User: The target is ATP/cobalamin adenosyltransferase.

Target sequence: MVESVQLETAKEVIDAAEQRAEEIDNPMVIAVSNSEGNLVAQHRMDGAWLASIDISRNKAYTAAALDMPTHDLADPTRPGKSLYGLQNTNQGRMVIFGGGYPLERDGDIVGAIGVSGGAVEQDMDVAESGVDRFDERSP

Starting minibinder sequence: HSEAERRELLENVQGIAREIIGFYLEDEELRARLNRRLVAARTADEAGAAVREFLDAIRDTEDYEMVLDYLPIFKDRFGEAVYRVLLGQ

Structure prediction before any mutation:
């Protein structure tokens, strides 16, 4: 049985993402959830916009719930596609733009990261740094 | 409304708009210009002007309907005032 992400791991993932956000000079809000999509830790860097608190948390929620990066939801949520209307489900928590990524061990989801505060490409860059740190952590 | 409420409104609009514009607007030059306007905005009205231009730019595309269907979700999460600005009003 693969253990869901806990606080120590969440802090390591967040630290790596923060380091990248500092390198690109764009303050972010970074959230990490467990495999059920429940928040484990969230950091708001100084200067990050207020809306990014909610958005980062829900990017992590969405990635955990669907076990896929949030940027992959753009096409399936168009009219006529299999996930059309997804953004209106789960009390409006589903985010269909980039910056959310699952954290996986041996093919099983164990958590997710969500990043918001810049352009979508910057959010994705910062989130990927957290994912890379998570992947490196595995023995 | 208080200064804190005006700042909160602005920062919520800025954060949501930058994500939505970055995701749906394919014109790289316009996207960069609107992002600069969002960052520079000091009032919700100024941020709203950038959102209005974004909506106009995508009005004749398939993405316009998707954006309009998505924006009401932010009303429930961030309130009526945020939603009205995001509609470009």
């Amino acid at each position: 049985m693969v253990e869901s992400v806990q606080l120590e791991t969440a802090k390591e993932v967040i630290d790596a993402a923060e380091q990248r956000a500092e390198e690109i000079d764009n303050p972010m809000v970074i959230a990490v959830s467990n495999s059920e999509g429940n928040l484990v830790a969230q950091h708001r860097m100084d200067g990050a916009w207020l809306a990014s608190i909610d958005i980062s948390r829900n990017k992590a929620y969405t990635a955990a719930a669907l076990d896929m990066p949030t940027h992959d939801l753009a096409d399936p949520t168009r009219p006529g596609k299999s996930l059309y209307g997804l953004q209106n489900t789960n009390q409006g928590r589903m985010v269909i733009f980039g910056g959310g990524y699952p954290l996986e061990r041996d093919g099983d989801i164990v958590g997710a990261i969500g990043v918001s505060g810049g352009a979508v490409e910057q959010d994705m860059d910062v989130a990927e740094s957290g994912v890379d740190r998570f992947d490196e952590r595995s023995p | 409304h208080s200064e804190a409420e005006r700042r909160e409104l602005l920062e919520n609009v800025q954060g949501i708009a930058r994500e939505i514009i970055g995701f749906y607007l394919e014109d790289e030059e316009l996207r960069a210009r609107l992002n600069r306007r969002l960052v520079a905005a000091r009032t919700a009205d100024e941020a709203g002007a950038a959102v209005r231009e974004f909506l106009d730019a995508i009005r004749d595309t398939e993405d316009y309907e998707m954006v309009l269907d998505y924006l009401p979700i932010f009303k429930d999460r961030f309130g009526e005032a945020v939603y009205r600005v995001l509609l470009g009003q």

Reply: All structures and outcomes here are computed predictions, untested by experiment.

User: The first step is R18→L in binder helix 1, where arginine lies against the target's W49 and G118. What is the expected effect on binding?

Reply: Essentially none is expected, so the starting design remains the incumbent, the best so far. Leucine keeps both contacts and adds the target's A119. This suggests that a nonpolar chain can stand in for the arginine's hydrocarbon stem, and that the charge matters little here.

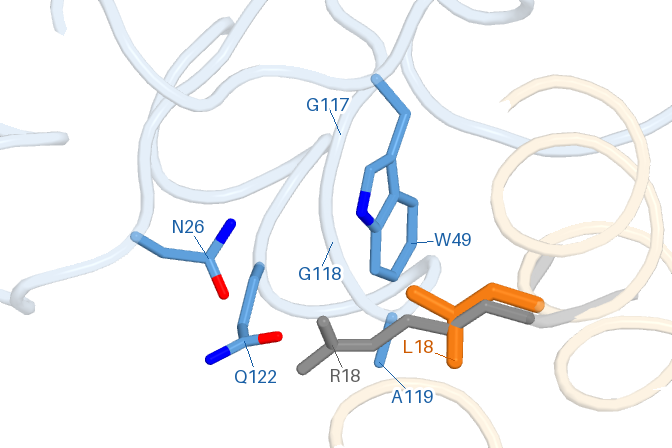
Binder R18→L, with the old side chain gray, the new one orange and target residues, including W49, G118 and A119, blue. Dashes in these pictures mark polar contacts in a single prediction; a bond that most other predictions lack is treated as absent in the text.

User: In binder helix 4, Y70 touches the target's Q87, I96 and F97 and hydrogen-bonds to the I96 backbone. Would Y70→Q likely compromise the binder's hold?

Reply: Unlikely; the predicted hold stays about the same, and tyrosine is kept. Glutamine only grazes those three residues, while binder E19 gains a contact with the target's I55. The contacts do not readily explain why losing the ring costs so little.

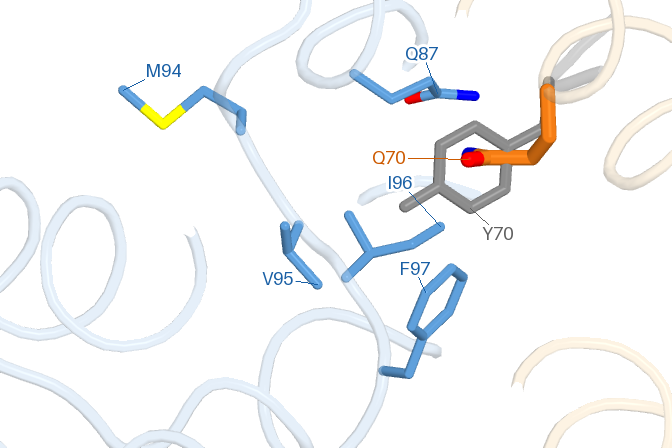
Binder Y70→Q beside target residues Q87, I96 and F97.

User: Binder E19, in helix 1, forms a salt bridge with the target's K59, hydrogen-bonds to S116 and touches F97, close to the like-charged D123. Gain, loss or no change from E19→D?

Reply: A predicted loss. Aspartate stays by F97 and D123 but loses both polar links, probably because it is one carbon too short to reach. Elsewhere, binder Y70 loses its backbone hydrogen bond, and binder R31 gains a salt bridge with the target's E121. The incumbent stands.

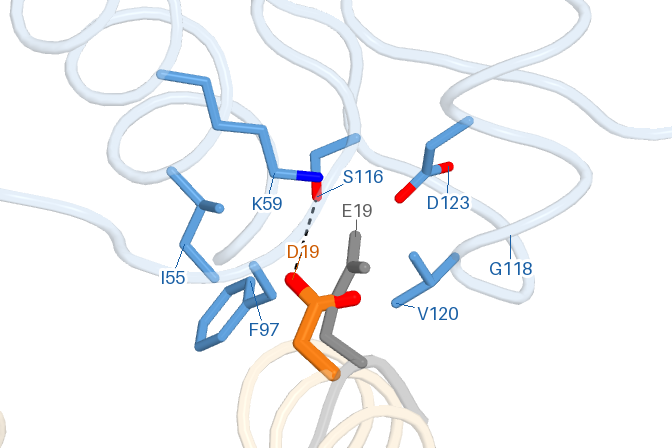
Binder E19→D among target residues K59, F97, S116 and D123.

User: Take that same glutamate, with its links to the target's K59 and S116. How does predicted affinity change with E19→W?

Reply: Predicted affinity falls sharply, and glutamate stays. No reliable bound arrangement emerges, so the new contacts are unknown. Plausibly, a bulky neutral ring can neither pair with the lysine nor fit the available space.

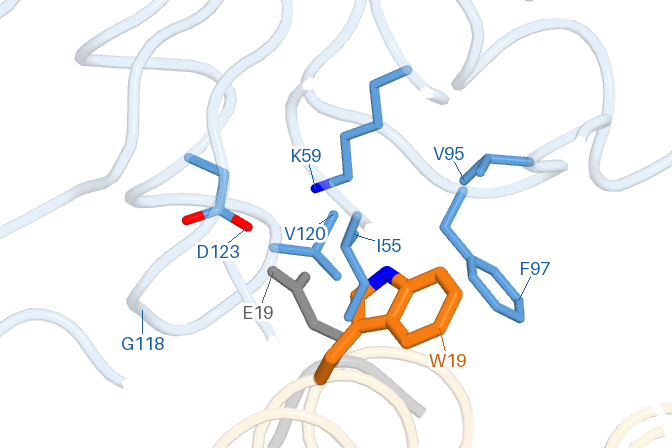
Binder E19→W with target residues I55, K59, F97 and D123.

User: N12, in binder helix 1, rests against the target's L50 and A51 and hydrogen-bonds to the A51 backbone. What does N12→T do to the interaction?

Reply: It loosens the modelled interaction and is not kept. Threonine still touches A51, but the L50 contact and the hydrogen bond disappear. Its short, branched side chain probably cannot place a donor where the asparagine amide does.

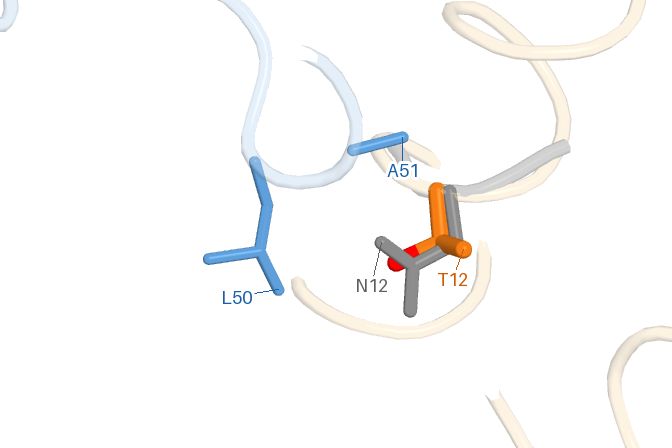
Binder N12→T next to target residues L50 and A51.

User: One turn earlier in that helix, E8 touches the target's L50. Is E8→D an improvement in binding?

Reply: Yes, a predicted improvement, and this design becomes the incumbent. Aspartate touches L50 too, so the contacts do not explain the gain. The charge is unchanged, and the shorter side chain may simply sit more comfortably there.

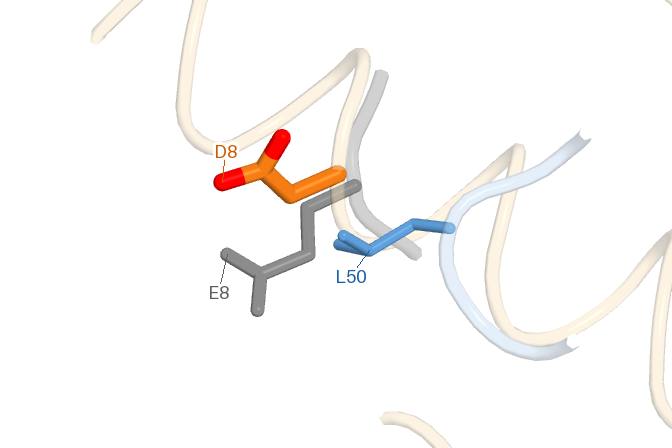
Binder E8→D beside target residue L50.

User: M66, in binder helix 4, leans on R78 and P79 in a target loop. What effect is M66→E expected to have?

Reply: Binding is expected to stay much the same, so methionine remains. Glutamate exchanges the packing for a salt bridge with R78, and binder R31 pairs with the target's E121. The new charge pairs may just offset the lost nonpolar contact.

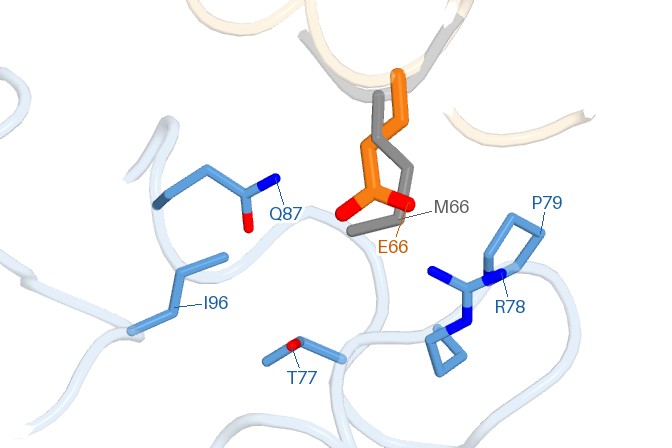
Binder M66→E near target residues T77, R78 and P79.

User: In the incumbent, binder Y70 lies against the target's Q87, I96 and F97. Would Y70→W likely weaken the hold?

Reply: Unlikely; the hold is predicted to tighten, and W70 joins D8 in the incumbent. Tryptophan keeps those three neighbours and also reaches the target's V95, so its larger ring probably covers this mostly hydrophobic loop more fully. Nearby, binder E62 gains contact with the target's P79, while binder M66 loses the target's R78. Since glutamine is tolerated too, position 70 seems to offer room for gain without strictly requiring a ring.

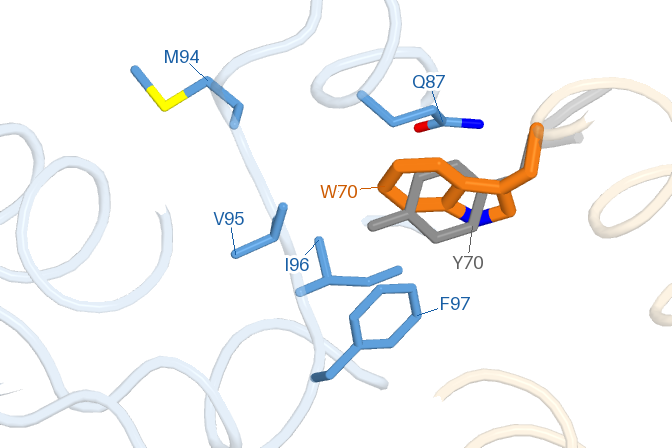
Binder Y70→W with target residues Q87, V95, I96 and F97.

User: E11, in binder helix 1, makes a salt bridge with the target's R44, touches W49 and L50, and hydrogen-bonds to the L50 backbone. Is E11→F a gain, a loss or no change?

Reply: A large predicted loss, leaving the incumbent in place. Phenylalanine still meets W49 and L50 but can make neither polar bond, which is the likely cause. Three other contacts also go: binder I20 with target F97, binder E62 with target P79, and binder W70 with target V95.

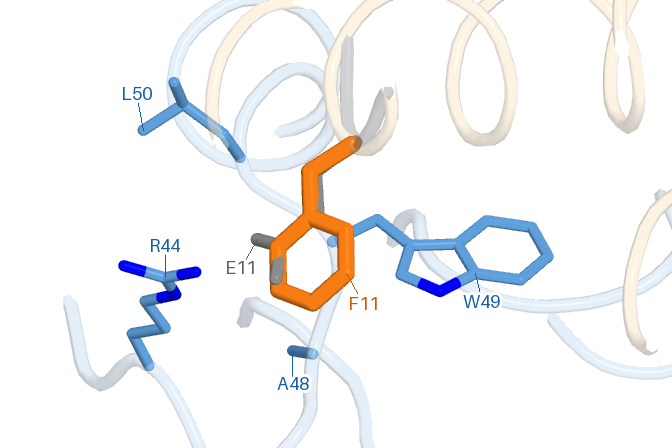
Binder E11→F among target residues R44, W49 and L50.

User: Binder E19 now touches the target's I55 as well as F97, and still bonds to K59 and S116. Describe the change in predicted affinity from E19→M.

Reply: Predicted affinity drops steeply, so the substitution is discarded. Methionine preserves the I55 and F97 contacts and removes the like charge near the target's D123, but gives up both polar bonds. Binder Y24 replaces binder I20 against F97, and binder W70 loses the target's V95. Taken with aspartate and tryptophan, this suggests that the site needs both glutamate's charge and its reach.

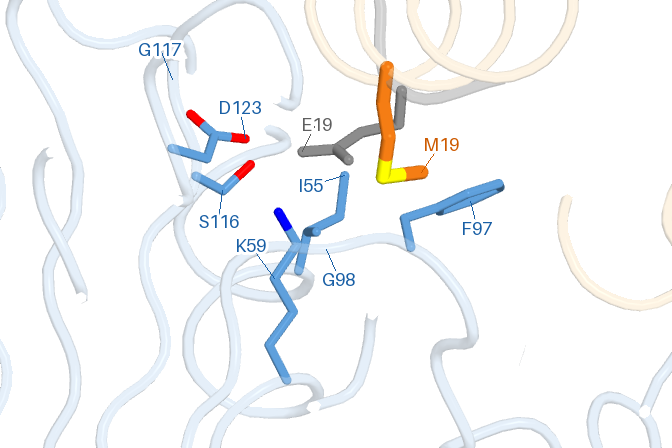
Binder E19→M with target residues I55, K59, F97 and S116.

User: With W70 in place, binder M66 rests only on the target's P79. What does M66→E do to the interaction in this setting?

Reply: Nothing notable; the computed interaction holds, and the incumbent is unchanged. This time glutamate merely brushes the target's T77, P79 and Q87. It forms no salt bridge with the target's R78, and binder E62 loses its own. Two neutral results with different contacts suggest that position 66 contributes little.

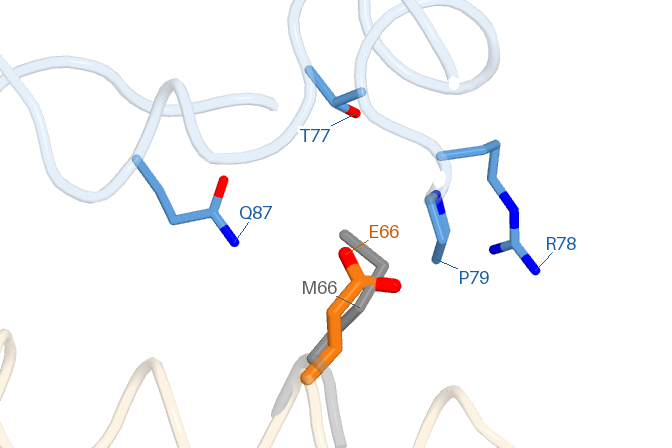
Binder M66→E alongside target residues T77, R78, P79 and Q87.

User: Binder R18 still contacts the target's W49 and G118, and now hydrogen-bonds to the G117 backbone. Does R18→Y improve binding?

Reply: No, it is a predicted regression, and arginine stays. Tyrosine touches W49, G118 and A119 but lacks the hydrogen bond, and binder W70 slips off the target's V95. Leucine makes the same three contacts without penalty in the starting design, so the rigid ring may be the problem, though the lost bond could also matter in this incumbent.

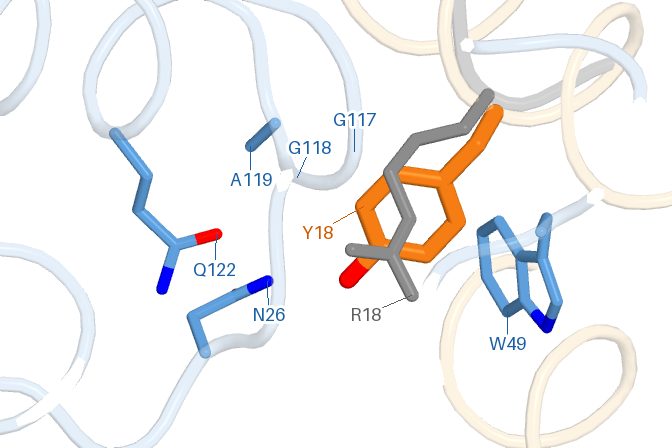
Binder R18→Y near target residues W49, G117, G118 and A119.

User: This step combines D8→F, E11→R and L38→I. Binder D8 touches the target's L50, binder E11 engages the target's R44, W49 and L50, and L38, in binder helix 2, only skims W49. What is the expected effect?

Reply: Binding is expected to diminish greatly, and none of the three is carried forward. The binder has no dependable placement on the target, so there are no new contacts to read. Putting a positive charge opposite R44 is a plausible cause, but this step cannot separate the substitutions.

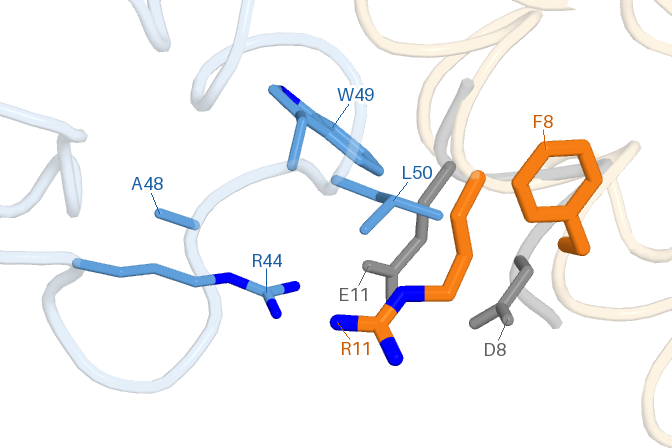
Binder E11→R and D8→F with target residues R44, W49 and L50.

User: F23, in binder helix 1, nestles against the target's A74, I96 and F97. Would F23→L likely compromise the hold?

Reply: Yes, the predicted hold weakens, so the incumbent stands. Leucine retains only F97. It is still hydrophobic, but apparently lacks the reach and flat face that let a ring span all three residues.

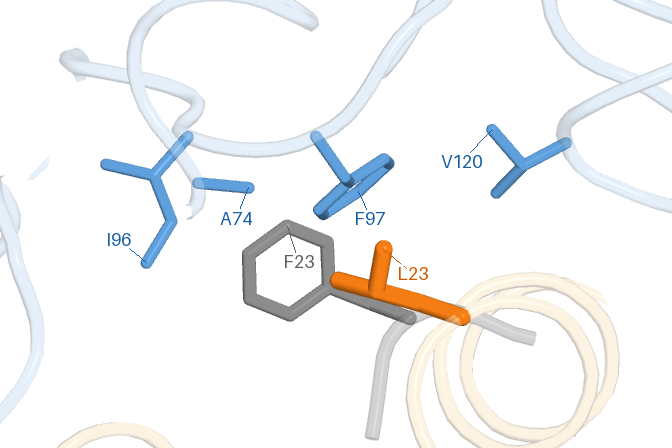
Binder F23→L beside target residues A74, I96 and F97.

User: Back to binder R18, which lies on the target's W49 and G118 and bonds to the G117 backbone. Gain, loss or no change from R18→F?

Reply: A large computed loss, and arginine is again retained. Like tyrosine, phenylalanine touches W49, G118 and A119 without the hydrogen bond. Binder I20, E62 and W70 also lose the target's F97, P79 and V95, respectively. An aromatic ring here may shift how the whole binder sits.

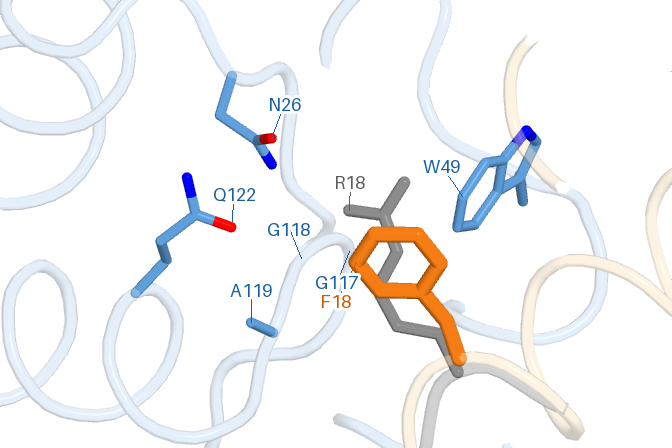
Binder R18→F among target residues W49, G117, G118 and A119.

User: I73, in binder helix 4, contacts the target's Q87, N88 and G92. What happens to predicted affinity with I73→P?

Reply: Predicted affinity falls a long way, so isoleucine stays. Proline keeps N88 and G92 but loses Q87. Contacts also shift widely: for example, binder I20 and W70 lose the target's F97 and V95, while binder R18 gains a hydrogen bond to the target's N26. Proline lacks the backbone NH that a helix relies on, so it probably distorts helix 4.

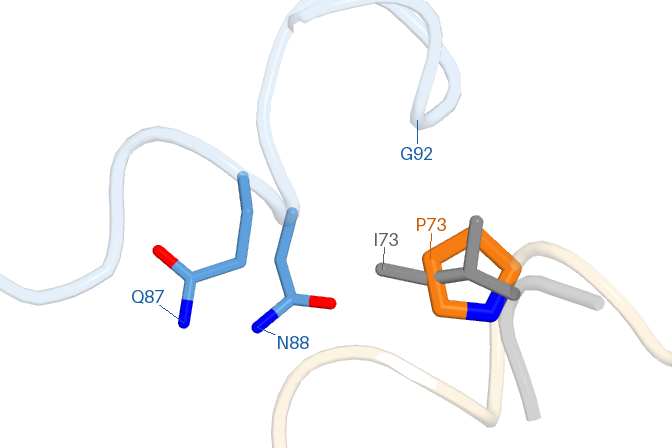
Binder I73→P next to target residues Q87, N88 and G92.

User: Next come F23→H, N35→D and A81→E together. Binder F23 touches the target's A74, I96 and F97, while N35 in binder helix 2 and A81 in binder helix 5 have no lasting contact with the target. What do they do to the interaction?

Reply: They tighten the predicted interaction, and all three enter the incumbent. Histidine keeps the three contacts, consistent with a flat ring suiting this spot, and binder F74 now reaches the target's F97. D35 and E81 still make no consistent target contact, though they could affect the binder's fold or overall charge. No single substitution can be given the credit.

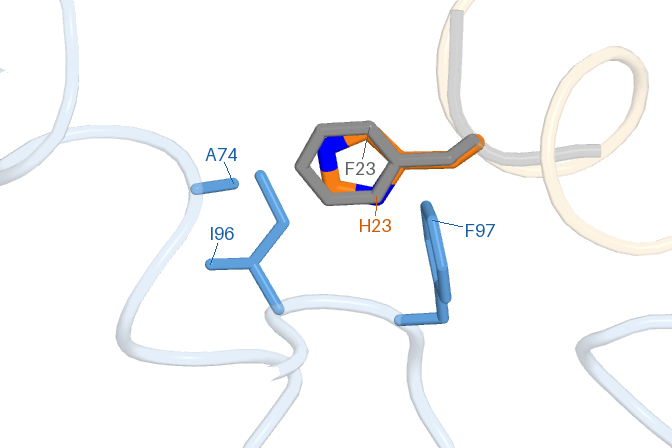
Binder F23→H with target residues A74, I96 and F97.

User: F78, in binder helix 4, sits against A51, D54 and I55 on a target helix. Is F78→V an improvement in binding?

Reply: No, a large predicted regression, and phenylalanine is kept. Valine makes no persistent contact with the target, probably because it is too short to reach that helix. Binder N12 also loses its packing against A51, and binder W70 loses the target's V95 and I96, suggesting that the ring helps seat other parts of the interface.

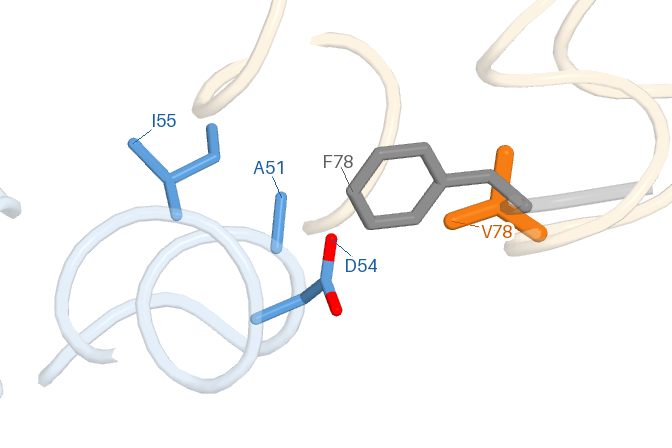
Binder F78→V beside target residues A51, D54 and I55.

User: Which design comes out best overall?

Reply: The incumbent carrying E8→D, F23→H, N35→D, Y70→W and A81→E, which is predicted to bind far better than the starting design.

Final sequence: HSEAERRDLLENVQGIAREIIGHYLEDEELRARLDRRLVAARTADEAGAAVREFLDAIRDTEDYEMVLDWLPIFKDRFGEEVYRVLLGQ

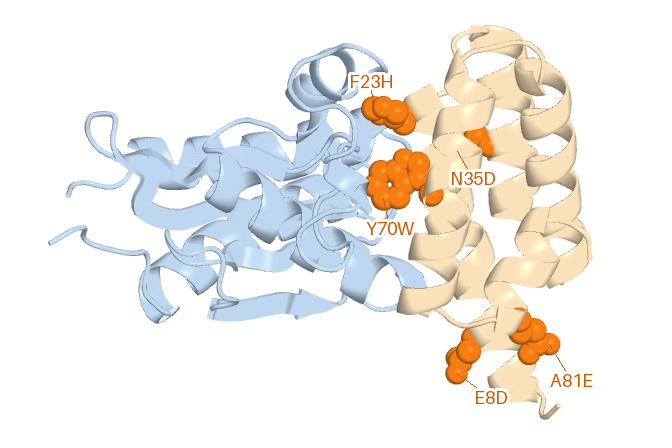
The whole final complex, with the target pale blue, the binder pale orange and the side chains that differ from the start as orange spheres.

User: What does this target want from a binder?

Reply: The predictions favor two glutamates on binder helix 1. E11 pairs with the target's R44 and bonds to its L50 backbone, while E19 reaches the target's K59 and S116. Nonpolar contact does not appear to replace either set of bonds. On the same helix, asparagine is preferred to threonine at 12, where it bonds to the target's A51 backbone, and aspartate to glutamate at 8.

They also favor rings at three binder positions: tryptophan at 70 over the target's V95, I96 and F97, phenylalanine at 78 against the target's A51, D54 and I55, and a flat ring at 23 spanning the target's A74, I96 and F97. Histidine serves at 23, although its gain is seen only alongside binder D35 and E81.

There is some freedom at binder position 66, which accepts methionine or glutamate, and at 18, which accepts arginine or, in the starting design, leucine. The predictions argue against aromatic rings at 18, proline at 73, smaller aliphatic side chains at 23 or 78, and giving up either glutamate at 11 or 19, even for aspartate at 19.